User: The target is a MarR family transcriptional regulator from Microbacteriaceae, perhaps only one domain of it. The binder is a nanobody, numbered straight along its chain. What is this target, and where does the nanobody sit?
Target sequence: MDTLPQVDALRGVSRSAFGQSYRLELMLAIARSEDGLCTLTELAQQTGVAMSSLQRPFQSLVDVGLISPVPDADSRYRYFLRNPSAAWTWAVELASAAQAR
Starting nanobody: QVQLQESGGGLVQAGDSLRLSCTTSGSNFAMLAMGWFRQAPGEEREFGASIQLGIFIDYADSVKGRFTISRDNAKNTVYLQMNSLKAEDTAVYYCAAKDVLSRTKKYDFDYWGQGTQVTVSS

Computed backbone of the complex, before any changes:
Amino acid sequence: MDTLPQVDALRGVSRSAFGQSYRLELMLAIARSEDGLCTLTELAQQTGVAMSSLQRPFQSLVDVGLISPVPDADSRYRYFLRNPSAAWTWAVELASAAQAR
Amino acid sequence: QVQLQESGGGLVQAGDSLRLSCTTSGSNFAMLAMGWFRQAPGEEREFGASIQLGIFIDYADSVKGRFTISRDNAKNTVYLQMNSLKAEDTAVYYCAAKDVLSRTKKYDFDYWGQGTQVTVSS
Repeated sequence: MDTLPQVDALRGVSRSAFGQSYRLELMLAIARSEDGLCTLTELAQQTGVAMSSLQRPFQSLVDVGLISPVPDADSRYRYFLRNPSAAWTWAVELASAAQAR
Repeated sequence: QVQLQESGGGLVQAGDSLRLSCTTSGSNFAMLAMGWFRQAPGEEREFGASIQLGIFIDYADSVKGRFTISRDNAKNTVYLQMNSLKAEDTAVYYCAAKDVLSRTKKYDFDYWGQGTQVTVSS
């Protein structure tokens, strides 16, 4: 079968695991980001989720240290670096489990 | 070590369709980003398509709208459905993989198959 579970399944798992609908797909976008670097604007584009819906789950990832702001001379954009953590592996496992349903 | 095996190549006529398959072994398929690249004679290998985590899909402009990448995690297999084939699509097609969590550039892949020949005649 070459079809993967739709976004609804990912959001159901996200609510069960994190209490937030968009946190899982946000974490997956961060996990696969080039060089481990991301901006909230890029993440909104990649997920297709409105930026307003991503602000809280994004901030929660900063709060727990899964991503950290990178100092940048160009203050127009705030880049964040993905920090090492088992949480990224778990996010991939959760996505795989959602796809198997 | 990840091992990749392509299949489904062959000789077809312009306008035809063809489906390539690539089976993986030696790693957790769910943790792999998968891609297809191609190399025409005398040319550099070029990106065709990639799929990560089942939801992040990218295509080269030259194949967008004609090719579709997909994956079946139960079969540890990635597919490339190629429609409306042109003579310019003639190339060796390579399956490629990398760990989705690696900190690499977008088109830097670590594991490669042997390739399968696709020839499109007019």

Reply: MarR proteins are bacterial regulators that bind DNA. The modelled site is mostly helical: the target's L10, L28, A29, A31 and V92 offer greasy surface, with Q6, Q46, S96 and Q99 as polar neighbours. R32 and R82 bring positive charge, E34 and D35 negative. In the starting nanobody, CDR2 lies on the helices through L53, I55 and F56, while CDR3 reaches the charged loop through R103, T104, K105 and K106. No measured affinities support any of this: the structures and the binding outcomes are all computed.

User: Take the starting design as the reference. L53 is in CDR2 and V100 in CDR3. Does L53I/V100I impair binding to the target?

Reply: No; binding is predicted to stay intact, so the reference stands. L53 packs on the target's L28 and V92, and its backbone hydrogen-bonds to Q99. I53 keeps L28 and the hydrogen bond but loses V92. V100 only grazes the target, whereas I100 packs on A31 and R32. Both substitutions swap one greasy side chain for another, which probably explains the small effect.

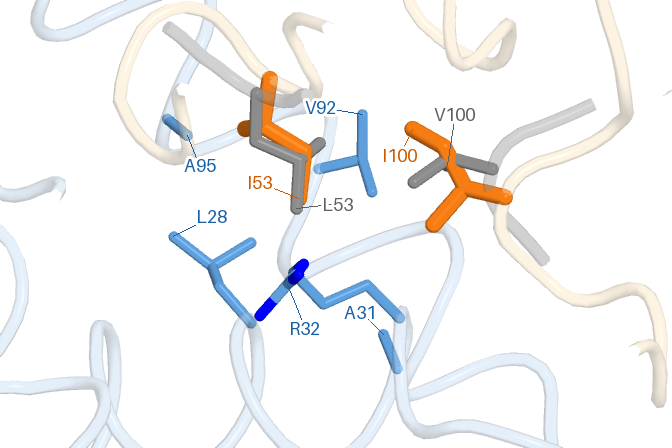
L53I/V100I, with the old side chains in gray, the new ones in orange and the target's L28, A31, R32, V92 and A95 in blue. Throughout, dashed lines are the polar contacts of just the one model drawn; some don't hold up in repeat predictions, and the text doesn't count them.

User: Next is L53F/G54Q, two neighbours in CDR2. In terms of binding, is this mutant an improvement or a regression over the reference?

Reply: Neither; it is predicted to perform on par, and the reference is unchanged. F53 keeps L28, V92 and the backbone hydrogen bond to Q99, and adds packing on R32. Q54 packs on Q99, which G54 hardly reaches. Elsewhere, T104 loses its backbone pairing with D35. The gains and that loss may roughly cancel.

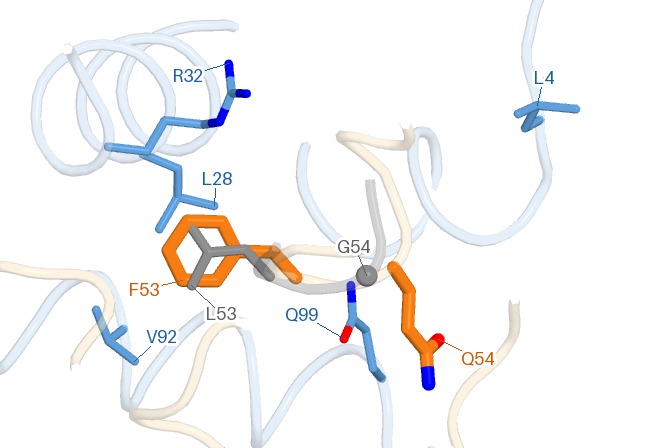
L53F/G54Q beside the target's L4, L28, R32, V92 and Q99.

User: Characterise the effect of L53P/V100I on binding to the target.

Reply: Unfavourable: binding is predicted to suffer, and the reference is kept. P53 holds on to V92 but loses L28 and the backbone hydrogen bond to Q99, though G54 picks up a similar bond. I100 packs on R32 and V92, while T104 and K105 both lose contacts with D35. V100I also appears in the L53I pair, which holds level, so proline is the likelier culprit, but this mutant doesn't isolate it.

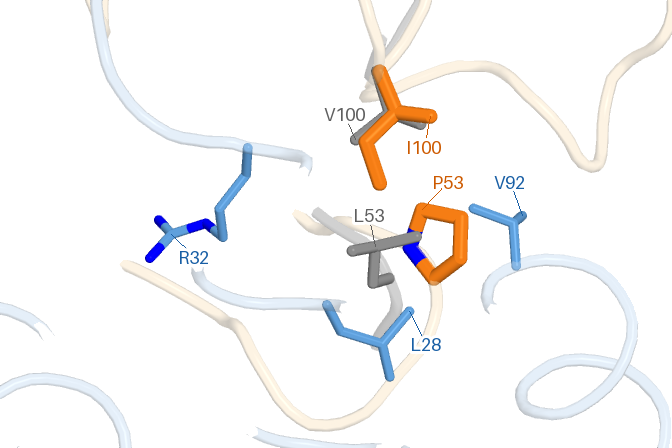
L53P/V100I beside the target's L28, R32 and V92.

User: G54 sits in CDR2, near the target's Q99. Does the G54E mutant represent an improvement in binding?

Reply: No, a regression, and a large one by prediction; the reference stays. G54 makes only slight contact with Q99. With E54, the model no longer settles on a reliable placement, so there are no trustworthy contacts to compare, and the cause remains open.

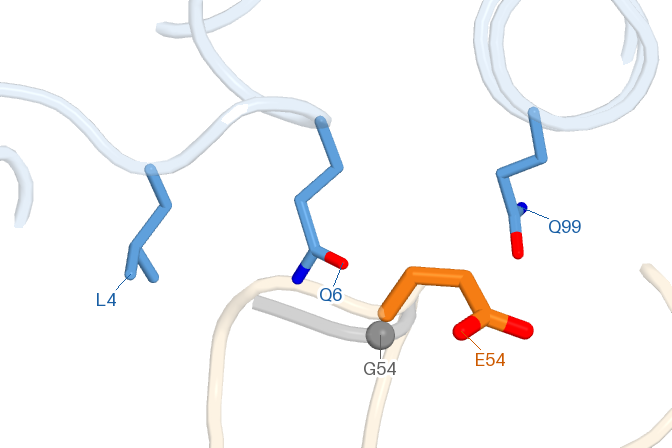
G54E, with the target's L4, Q6 and Q99.

User: What about L53F by itself? Does it impair binding to the target?

Reply: No; predicted binding is left intact, and the reference carries on. F53 again packs on L28, R32 and V92, but here the backbone hydrogen bond to Q99 is lost. Q52 gains a hydrogen bond to R32, while I55 lets go of L10, and T104 and K105 lose contacts with D35. The larger aromatic surface may make up for these losses.

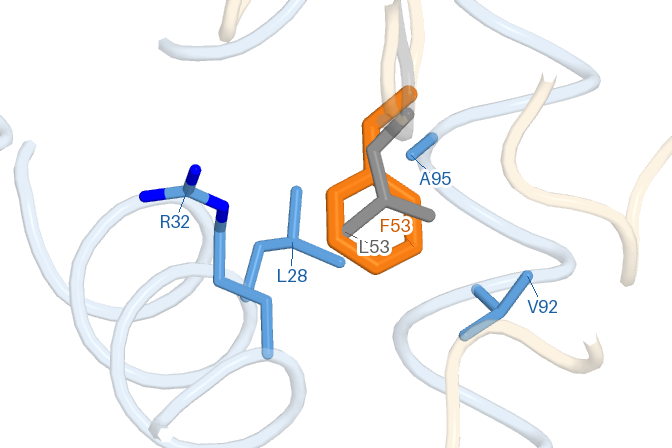
L53F beside the target's L28, R32, V92 and A95.

User: A33 is in CDR1 with no steady target contact, and Q52 in CDR2 packs on R32. Is A33E/Q52F an improvement or a regression over the reference?

Reply: An improvement, by prediction, and this mutant becomes the new reference. E33 forms a salt bridge with R32, and F52 packs on that same arginine, as Q52 did. L53 loses V92. An acid facing an arginine is a sound charge match and may well help, but the two substitutions arrive together, so neither can claim the gain.

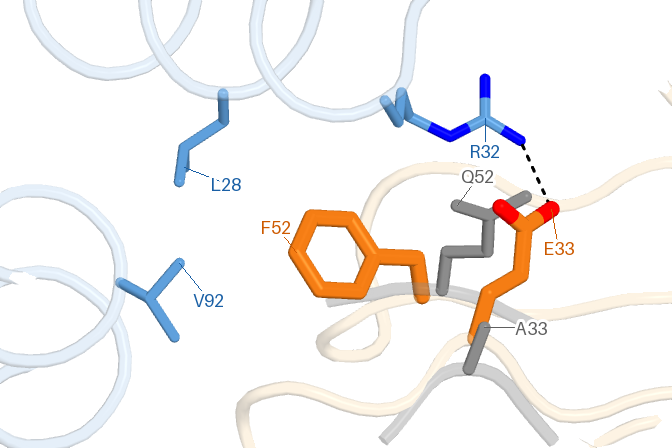
A33E/Q52F around the target's L28, R32 and V92.

User: From this new reference, characterise the effect of F56L/K105L, one substitution in CDR2 and one in CDR3.

Reply: Unfavourable: predicted binding suffers badly, and the reference is retained. F56 packs on L28, A29 and R32; L56 keeps only R32. K105 packs on E34 and D35 and has a salt bridge with D35; L105 keeps only the packing on E34. The mutant likely pays for both a lost aromatic ring and a lost positive charge, in shares that can't be separated.

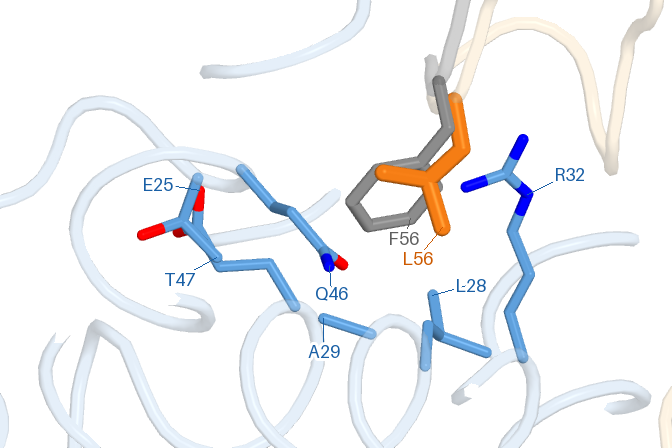
F56L beside the target's E25, L28, A29, R32, Q46 and T47.

User: Now G54N/K106R, in CDR2 and CDR3. Does this mutant represent an improvement in binding to the target?

Reply: Yes, a predicted improvement, and it takes over as the reference. N54 still touches the target only lightly, at Q6 and Q99. K106 just brushes E34, whereas R106 makes a backbone hydrogen bond to it, though its positive charge also lies close to R32. L53 gains S96, and F52 loses its packing on R32. The firmer hold on E34 may contribute, but the pair is not separated.

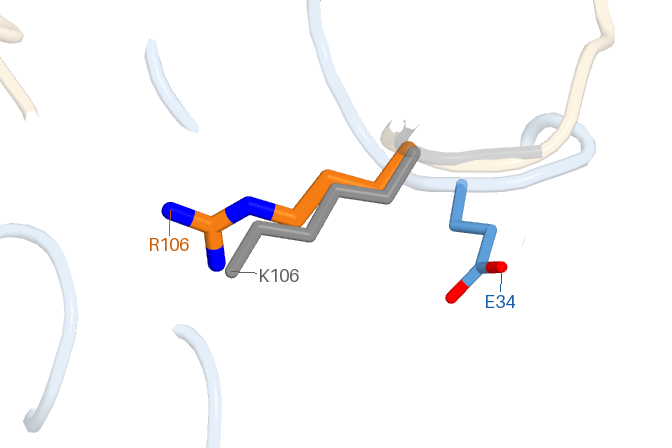
K106R next to the target's E34.

User: K98 is in CDR3 and has no steady contact with the target. Does K98I impair binding?

Reply: No, it is predicted to improve binding, and K98I joins the reference. I98 has no steady target contact either. Around it, F52 packs on R32 again and V100 packs on A31, but R103 and K105 lose packing on the acidic loop, and R103 comes close to the like-charged R32. These mixed shifts don't explain the gain.

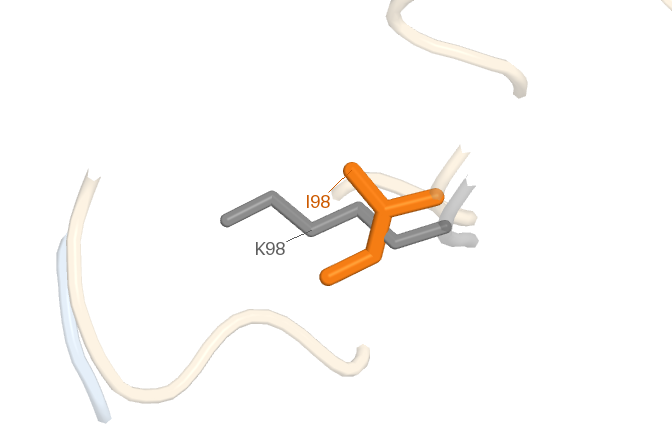
K98I, with no target residue close enough to be drawn.

User: I55 in CDR2 packs on the target's L10. Is I55V an improvement or a regression over the reference?

Reply: Neither; it is predicted to perform on par, and the reference is unchanged. V55 still packs on L10, and R106 no longer sits close to R32. Valine is slightly smaller but just as greasy, which probably suffices here.

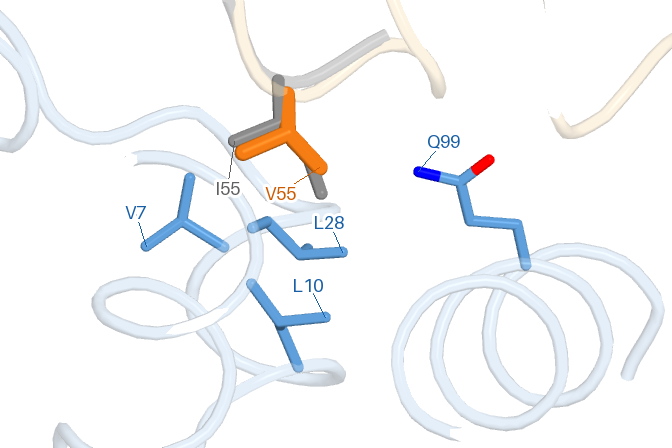
I55V beside the target's V7, L10, L28 and Q99.

User: Characterise the effect of R103G/R106S, both in CDR3.

Reply: Unfavourable: binding is predicted to drop sharply, so the reference holds. The side chain of R103 hydrogen-bonds to the backbone of R32, and its backbone pairs with D35; G103 keeps only the pairing. S106 retains the backbone hydrogen bond to E34 and adds another hydrogen bond to it, but loses R106's packing there. Glycine has no side chain to replace what R103 does, a plausible part of the cost, though the substitutions are not tested apart.

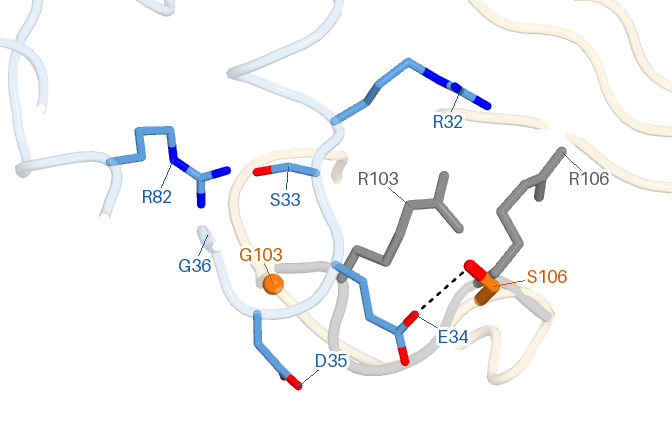
R103G/R106S beside the target's R32, S33, E34, D35, G36 and R82.

User: Does N54D/K105R, in CDR2 and CDR3, represent an improvement in binding to the target?

Reply: No; predicted binding is neither better nor worse, and the reference remains. D54 gains a backbone hydrogen bond to Q6, while L53 loses S96. R105 grazes E34 just as K105 does, and it keeps the positive charge, which fits the flat result.

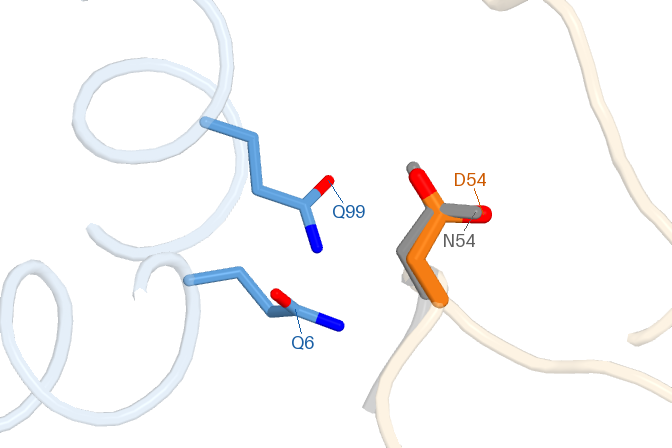
N54D beside the target's Q6 and Q99.

User: F56 now packs on L28, A29, R32 and Q46, and T104 pairs with D35 through its backbone. Does F56E/T104R impair binding?

Reply: Yes, binding is predicted to be impaired, and the reference stays. E56 gains a salt bridge with R32 but gives up L28, A29 and Q46. R104 only grazes E34 and D35, without the backbone pairing. A charged side chain suits R32 but not the greasy surface beside it, which may account for part of the loss.

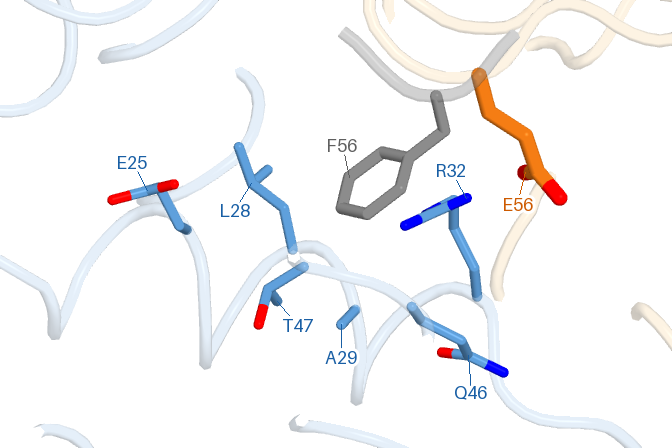
F56E beside the target's E25, L28, A29, R32, Q46 and T47.

User: And F56E/V100I: improvement or regression over the reference?

Reply: A regression, and a large one by prediction; the reference is kept. E56 makes the same trade, a salt bridge with R32 for the contacts with L28, A29 and Q46. I100 packs on A31 and R32 exactly as V100 does, while I55 loses L10. That points towards F56E, though it is never tried alone.

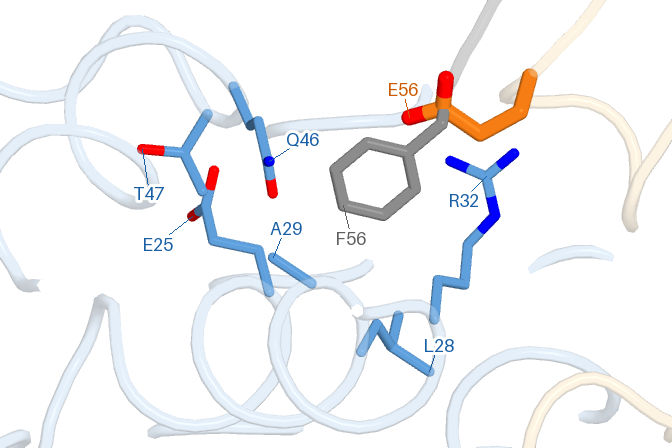
F56E, as paired with V100I, beside the target's E25, L28, A29, R32, Q46 and T47.

User: A30 in CDR1 lightly touches V92 and S96. Characterise the effect of A30S.

Reply: Neutral: binding is predicted to be unaltered, and the reference stands. S30 gains a hydrogen bond to S96. Swapping one small side chain for another probably changes too little to matter.

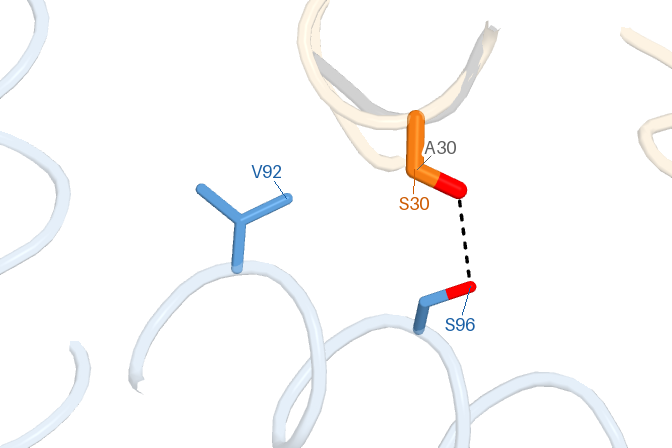
A30S beside the target's V92 and S96.

User: Does F52Q, in CDR2, represent an improvement in binding to the target?

Reply: No, a predicted regression, and the reference is unchanged. F52 packs on R32; Q52 offers it a hydrogen bond instead, and F56 loses Q46. The aromatic ring seems to suit this arginine better than a polar side chain. Because F52Q is made alone, it isolates the value of phenylalanine in this design.

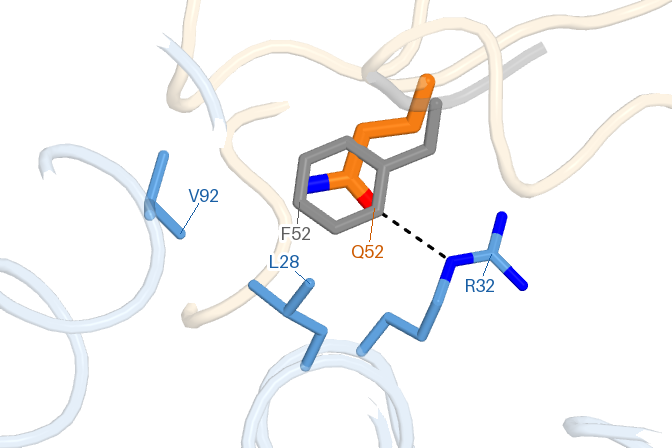
F52Q beside the target's L28, R32 and V92.

User: So which design is best overall, and what does this target want from a binder?

Reply: The best is the current reference, which carries A33E, Q52F, G54N, K98I and K106R, and is predicted to bind far better than the start.
Final nanobody: QVQLQESGGGLVQAGDSLRLSCTTSGSNFAMLEMGWFRQAPGEEREFGASIFLNIFIDYADSVKGRFTISRDNAKNTVYLQMNSLKAEDTAVYYCAAIDVLSRTKRYDFDYWGQGTQVTVSS

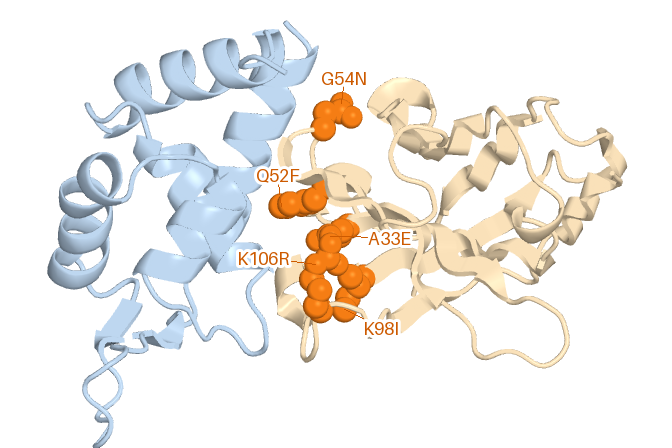
The whole final complex, with the target in pale blue, the binder in pale orange and the side chains that differ from the start as orange spheres.

The predictions favor aromatic side chains at 52, against R32, and at 56, across L28, A29, R32 and Q46; leucine and glutamate at 56 both appear only in losing pairs. They favor greasy side chains at 53, where leucine, isoleucine and phenylalanine all serve but proline is suspect, and at 55, against L10. L101 also packs on A31, R82 and W88, though it is never varied.

For charge, an acid at 33 pairs with R32, and arginines at 103 and 106 hold the R32 to D35 stretch, with the credit shared in each case. Position 105 accepts lysine or arginine. Position 54 is harder to read: glutamate fails badly alone, yet glutamine and aspartate hold level in pairs. Isoleucine at 98 helps for reasons the contacts don't show. Above all, avoid trading F56's broad greasy contact for a single salt bridge, or stripping the CDR3 side chains that face the charged loop.